User: The target is an archaeal selenoprotein: MVDVSITFCVPCRFQQKAIQDADAILKEFGRRLASVRLVTGDDGVYDVAVDGRVIYSLDEEQRFPETNVLIARIRERLPDA
The starting minibinder is: SEFDYDFSELLQYYFNEVLKNYEDITAELVVKLGDDGNYYLVMFIYDKDGNLIEAKLLGKFKID

Co-folded model of the target and the binder:
């Protein structure tokens, strides 16, 4: 099981995207997730992390993640069945 | 299930409520899988110095 977090900029109004991504992640992985955390931030942040390791950063990638990209990258971090 | 709510609706409700009422704070809204196989929705609110000012269990539900 893994912990997933999304840190998102509140002044930038990224809340809806963060909620949509968290919902999709919970529905896709279910019990394979120990937790999903939505964490408020600022300064244009949109970071998705698995077990504390950032797997997607808006600042690095220079674009918002498609939800399917997040799901694929989270799946790469899950233990094999 | 003990709760029959869509995750997105629960998350939107509590985040909108938190963000409306607090300035200069950080918040975490956590969905956590418990040892009993249920999911727990927990809210944590921190002040600008990082001190915890509120921690609340908001609900319990199953995903299946």
């Amino acid at each position: 099981m893994v912990d997933v977090s999304i840190t998102f900029c509140v002044p930038c109004r990224f809340q809806q995207k963060a909620i949509q991504d968290a919902d999709a992640i919970l529905k896709e992985f279910g019990r394979r997730l120990a937790s999903v955390r939505l964490v408020t931030g600022d300064d244009g942040v949109y970071d998705v992390a698995v077990d504390g390791r950032v797997i997607y950063s808006l600042d690095e990638e220079q674009r918002f993640p498609e939800t399917n990209v997040l799901i694929a990258r989270i799946r790469e971090r899950l233990p094999d069945a | 299930s003990e709760f029959d709510y869509d995750f997105s609706e629960l998350l939107q409700y509590y985040f909108n409520e938190v963000l409306k009422n607090y300035e200069d704070i950080t918040a975490e809204l956590v969905v956590k899988l418990g040892d009993d196989g249920n999911y727990y929705l927990v809210m944590f609110i921190y002040d600008k110095d990082g001190n915890l000012i509120e921690a609340k269990l908001l609900g319990k539900f199953k995903i299946d």

Advisor: Every structure and effect on binding here is a computational prediction, not a measurement.

User: Binder D6 lies near the like-charged target D23, Q12 hydrogen-bonds to target Q16 and touches I19, and V30 meets target R37. How does D6Y+Q12Y+V30Q affect recognition?

Advisor: Predicted recognition suffers. Y6 has no steady partner, Y12 keeps only target I19, and Q30 touches target S35 and R37. Binder L33 loses its backbone bond to target A34. No single substitution can be blamed.

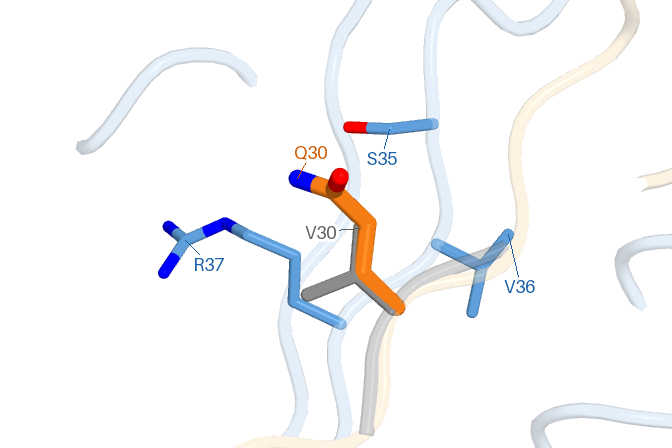
V30Q, old side chain gray and new orange, with target S35, V36 and R37 in blue. Throughout, dashed lines are the polar contacts of just the one model drawn; only those that persist from model to model count as bonds in the text.

User: Binder S8, in the first helix, rests against target D23. Is S8E predicted to bind better?

Advisor: No, comparably, so S8 stays. E8 adds a hydrogen bond to target Q16 and contact with I19, perhaps offset by repulsion from D23.

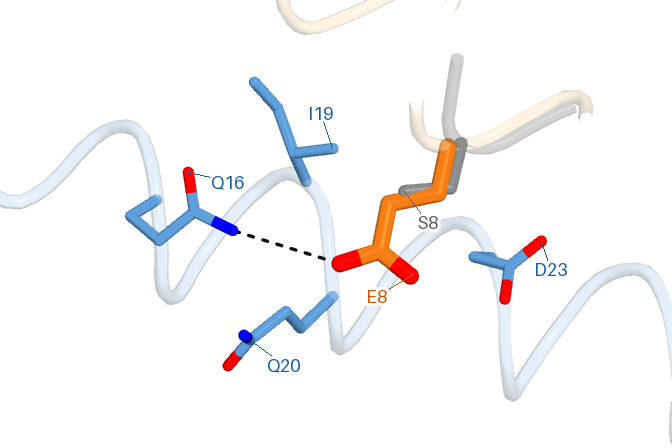
S8E with target Q16, I19, Q20 and D23.

User: Binder L33, on the first strand, touches target R31 and A34, bonding to the latter's backbone. Does L33F help, or is it a liability?

Advisor: It improves predicted binding and becomes the reference, the design to beat. F33 keeps the backbone bond and touches target L26, G30, R31 and L33. Its ring probably fits this helix-loop junction better, although hydrogen bonds from binder Q12 and Y39 disappear.

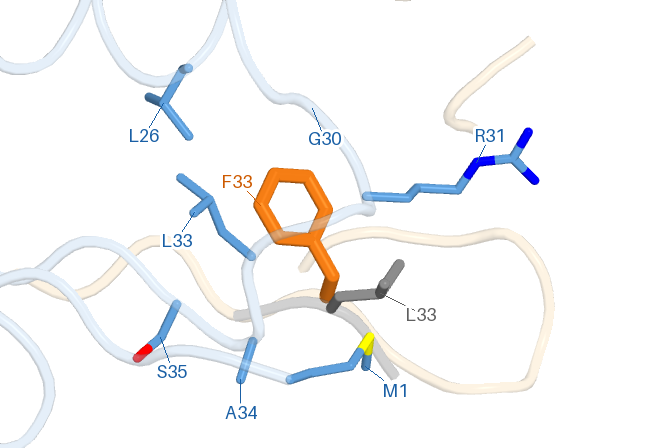
L33F with target residues including L26, G30, R31, L33 and A34.

User: Binder L19 touches target T40, T26 grazes target V39 and T40, and A27 bonds to T40 through its backbone. Is L19F+T26I+A27L an upgrade or a downgrade?

Advisor: A predicted upgrade, and the new reference. All three keep similar contacts, while binder F15 gains target V10 and F33 loses target L26. Larger nonpolar side chains may consolidate this end of the interface, but this mutant doesn't separate their contributions.

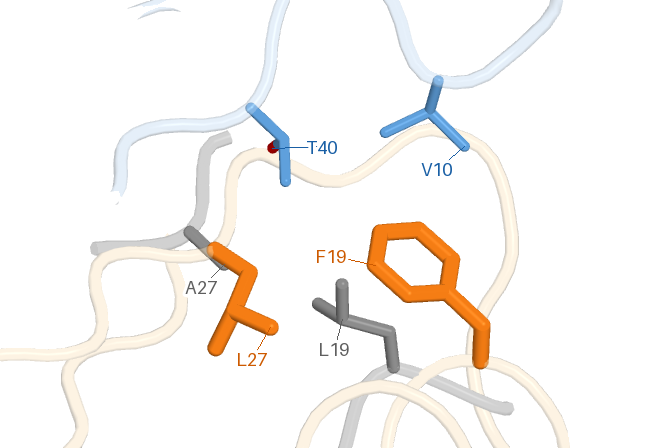
A27L and L19F with target V10 and T40.

User: Binder I63, near the C-terminus, leans on target R31. What does I63L do to recognition?

Advisor: Predicted recognition looks essentially the same, so I63 stays. L63 only brushes R31, suggesting that this contact matters little.

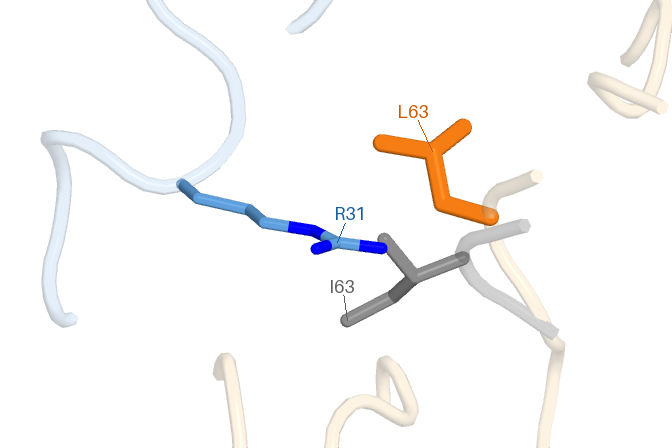
I63L with target R31.

User: Binder L27 bonds to target T40, N38 has no steady partner, and D64 forms a salt bridge with target R31. Is L27A+N38F+D64N the better binder?

Advisor: No, it is predicted worse. A27 keeps the backbone bonds, while F38 and N64 make no lasting target contact. Binder F15 trades target V10 for I19. Lost bulk or the lost salt bridge could contribute.

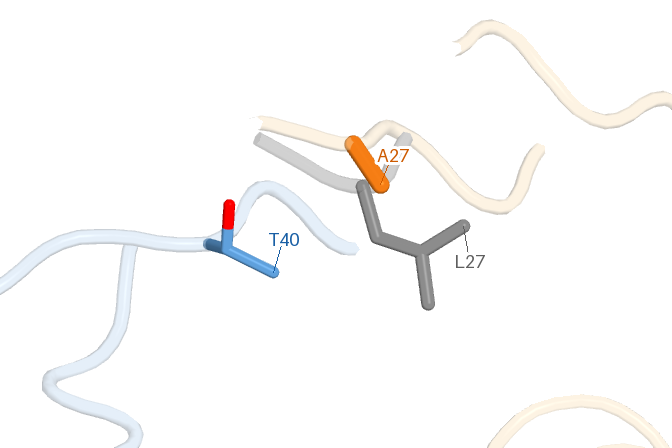
L27A with target T40.

User: Does L27A alone, at that strand position beside target T40, help or hurt?

Advisor: It's a predicted liability. The backbone bonds persist, but binder F15 again loses target V10. Leucine may support the neighbouring packing in a way alanine cannot.

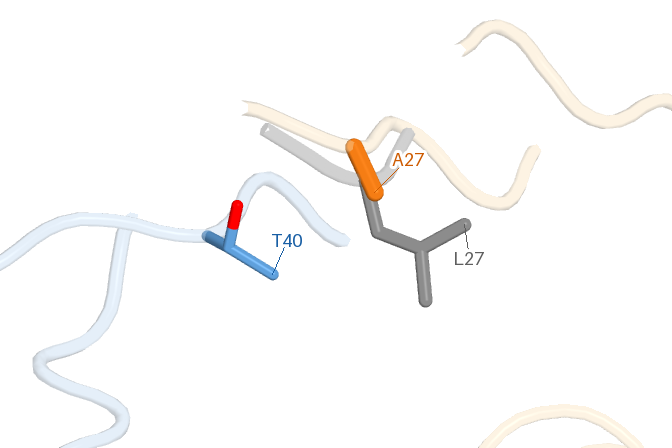
L27A with target T40.

User: Binder I25, in a loop, just grazes target T40. Is I25Q an upgrade or a downgrade?

Advisor: A predicted downgrade. Q25 still grazes T40, and the contacts don't clearly explain the result.

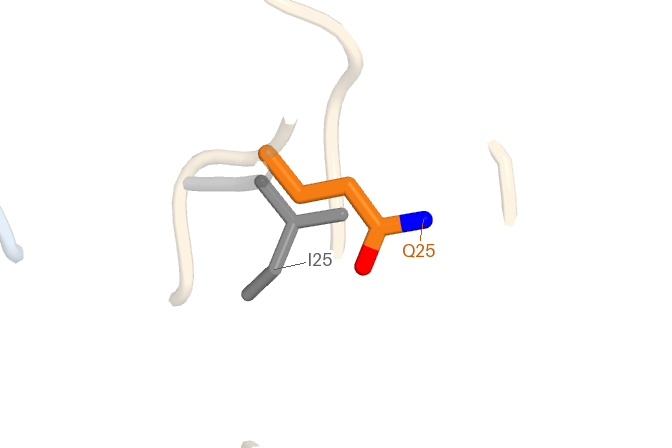
I25Q, with no target residue near enough to draw.

User: In the reference, binder Q12 hydrogen-bonds to target Q16 and touches I19. How does Q12N affect recognition?

Advisor: It is essentially unchanged in the prediction, so Q12 stays. The shorter N12 keeps target I19 without the hydrogen bond, which therefore seems dispensable.

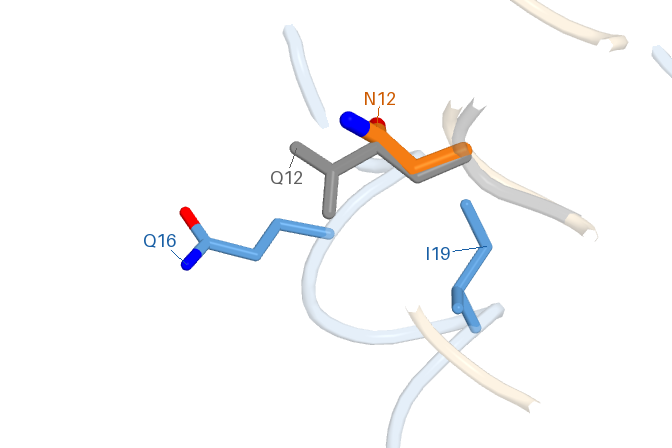
Q12N with target Q16 and I19.

User: Binder V31 and F33 touch target L26 and R31 respectively, and Y39 bonds to the backbone of target G30 and R31. Is V31H+F33W+Y39N predicted to bind better?

Advisor: No, far worse. H31 and W33 preserve the strand pairing, and W33 spreads onto target L26, G30 and A34, but N39 loses contact. A polar histidine against target L26, an oversized tryptophan or the missing tyrosine could each be responsible.

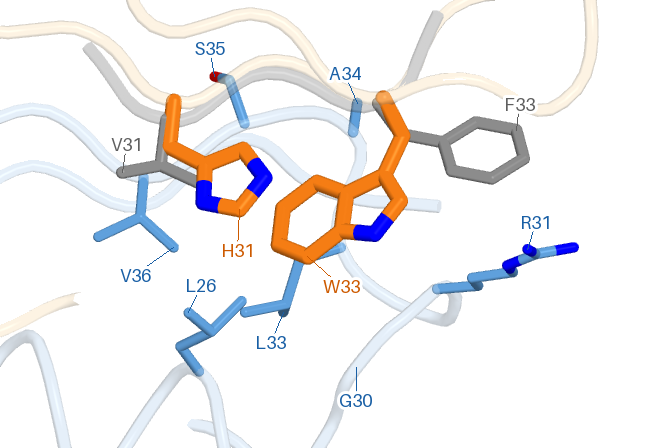
F33W and V31H with target residues including L26, G30, R31, A34 and V36.

User: Binder V30 lies against target R37. Does V30Y improve binding, or is it a liability?

Advisor: It's a predicted liability. Y30 touches target S35 and R37, while binder K32 loses S35. Small, beta-branched valine may suit this strand better than tyrosine or the earlier glutamine.

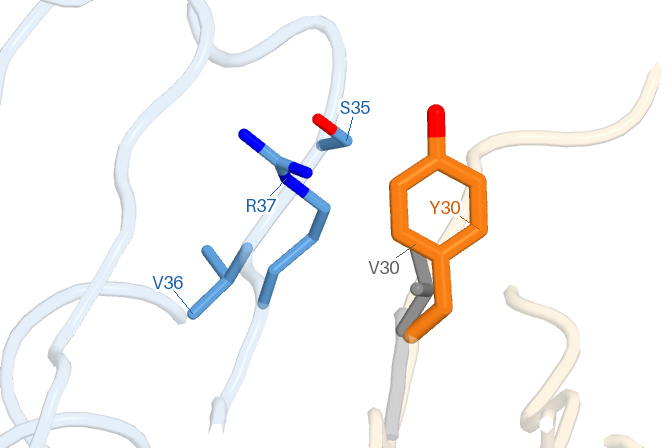
V30Y with target S35, V36 and R37.

User: Binder N38, on the second strand, has no steady target partner. Is N38F alone an upgrade or a downgrade?

Advisor: A predicted upgrade, and the new reference. F38 has no steady partner either, but binder F3 reaches target G30 and F33 regains target L26. The benefit is probably indirect, and apparently masked in L27A+N38F+D64N.

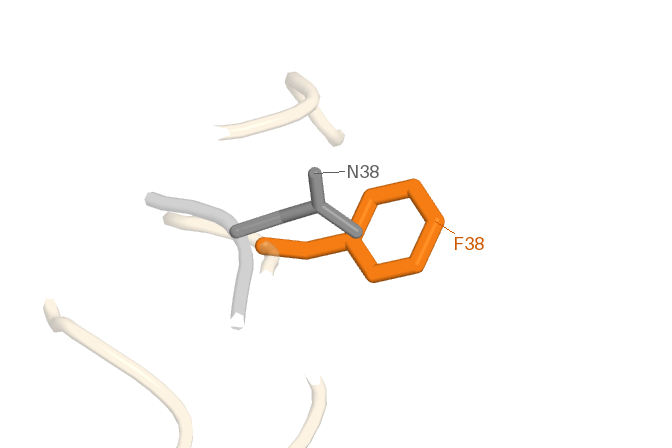
N38F, with no target residue near enough to draw.

User: Binder F3 touches target G30, Q12 touches target I19, and L27 bonds to target T40. What does F3Y+Q12T+L27A do to recognition?

Advisor: Predicted recognition suffers greatly. Y3 and A27 keep those contacts, T12 only skims I19, and binder F15 loses target V10. L27A probably contributes, though the others may add to the damage.

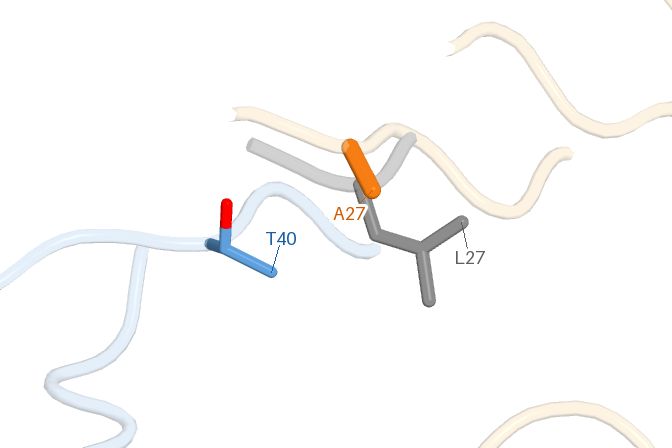
L27A with target T40.

User: Binder L27 pairs with target T40 through its backbone. Is L27D the better binder?

Advisor: No, it is predicted far worse. D27 keeps the bonds, but binder F15 shifts from target V10 to I19 and L38, and binder L11 loses L38. A charge probably disturbs this nonpolar neighbourhood.

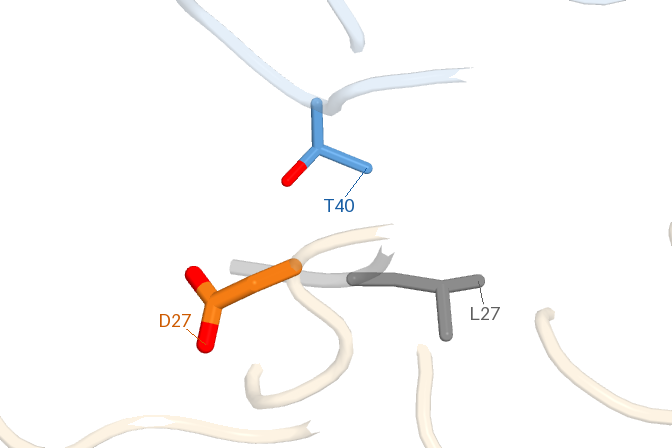
L27D with target T40.

User: Binder S8, L27 and I63 meet target D23, T40 and R31 respectively. Does S8E+L27A+I63L help or hurt?

Advisor: It hurts predicted binding. E8 again reaches target Q16 and I19 while close to D23, A27 keeps its bonds, and L63 loses R31. Binder F15 also loses target V10. L27A is the likeliest cause, since the others are individually neutral on earlier references.

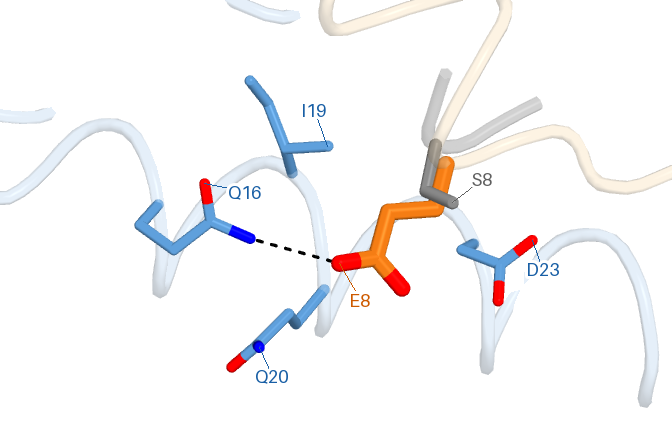
S8E with target Q16, I19, Q20 and D23.

User: Binder S8 touches target D23, Q12 touches target I19, and D64 now lacks a steady partner. Is S8T+Q12T+D64N an upgrade or a downgrade?

Advisor: Neither; it's a predicted sideways move, and the reference stands. T8 moves onto target I19, T12 barely reaches it, and N64 remains unengaged. These positions seem to tolerate modest polar changes.

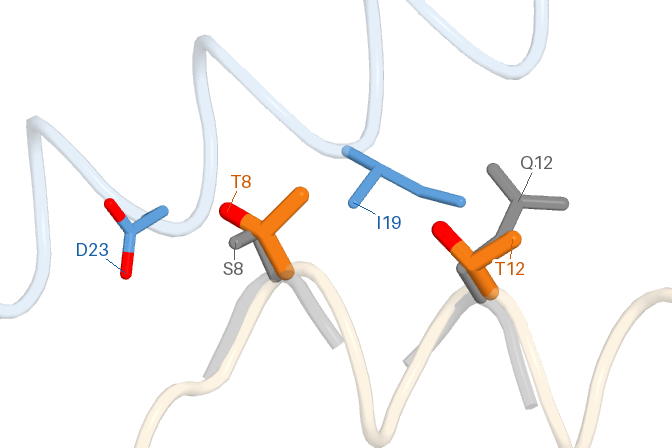
S8T and Q12T with target I19 and D23.

User: Which design comes out best overall?

Advisor: The one carrying L19F+T26I+A27L+L33F+N38F, predicted to bind far better than the start, with a confidently modelled interface: SEFDYDFSELLQYYFNEVFKNYEDIILELVVKFGDDGFYYLVMFIYDKDGNLIEAKLLGKFKID

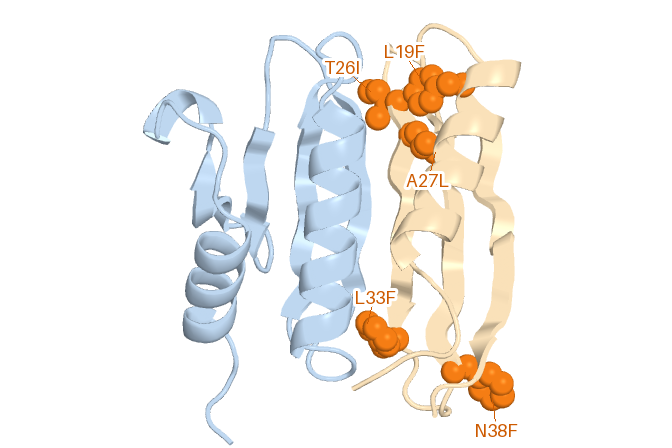
The final complex, target pale blue and binder pale orange, with side chains that differ from the start as orange spheres.

User: What does this target want from a binder?

Advisor: The predictions favor a strand whose positions 27, 29, 31 and 33 pair with the backbone of target T40, L38, V36 and A34, with binder E28 forming a salt bridge to target R37. Alongside, nonpolar helix residues F7, L11, F15 and F19 cover target L26, I19, L38, F8, V10 and T40.

On the binder, they prefer leucine at 27, valine at 30, and phenylalanine at 33 and 38, the latter apparently acting indirectly. Positions 8, 12, 63 and 64 tolerate modest changes. They disfavor alanine or especially aspartate at 27, glutamine at 25, tyrosine at 30, and V31H+F33W+Y39N as a group, even though the strand pairing survives these changes.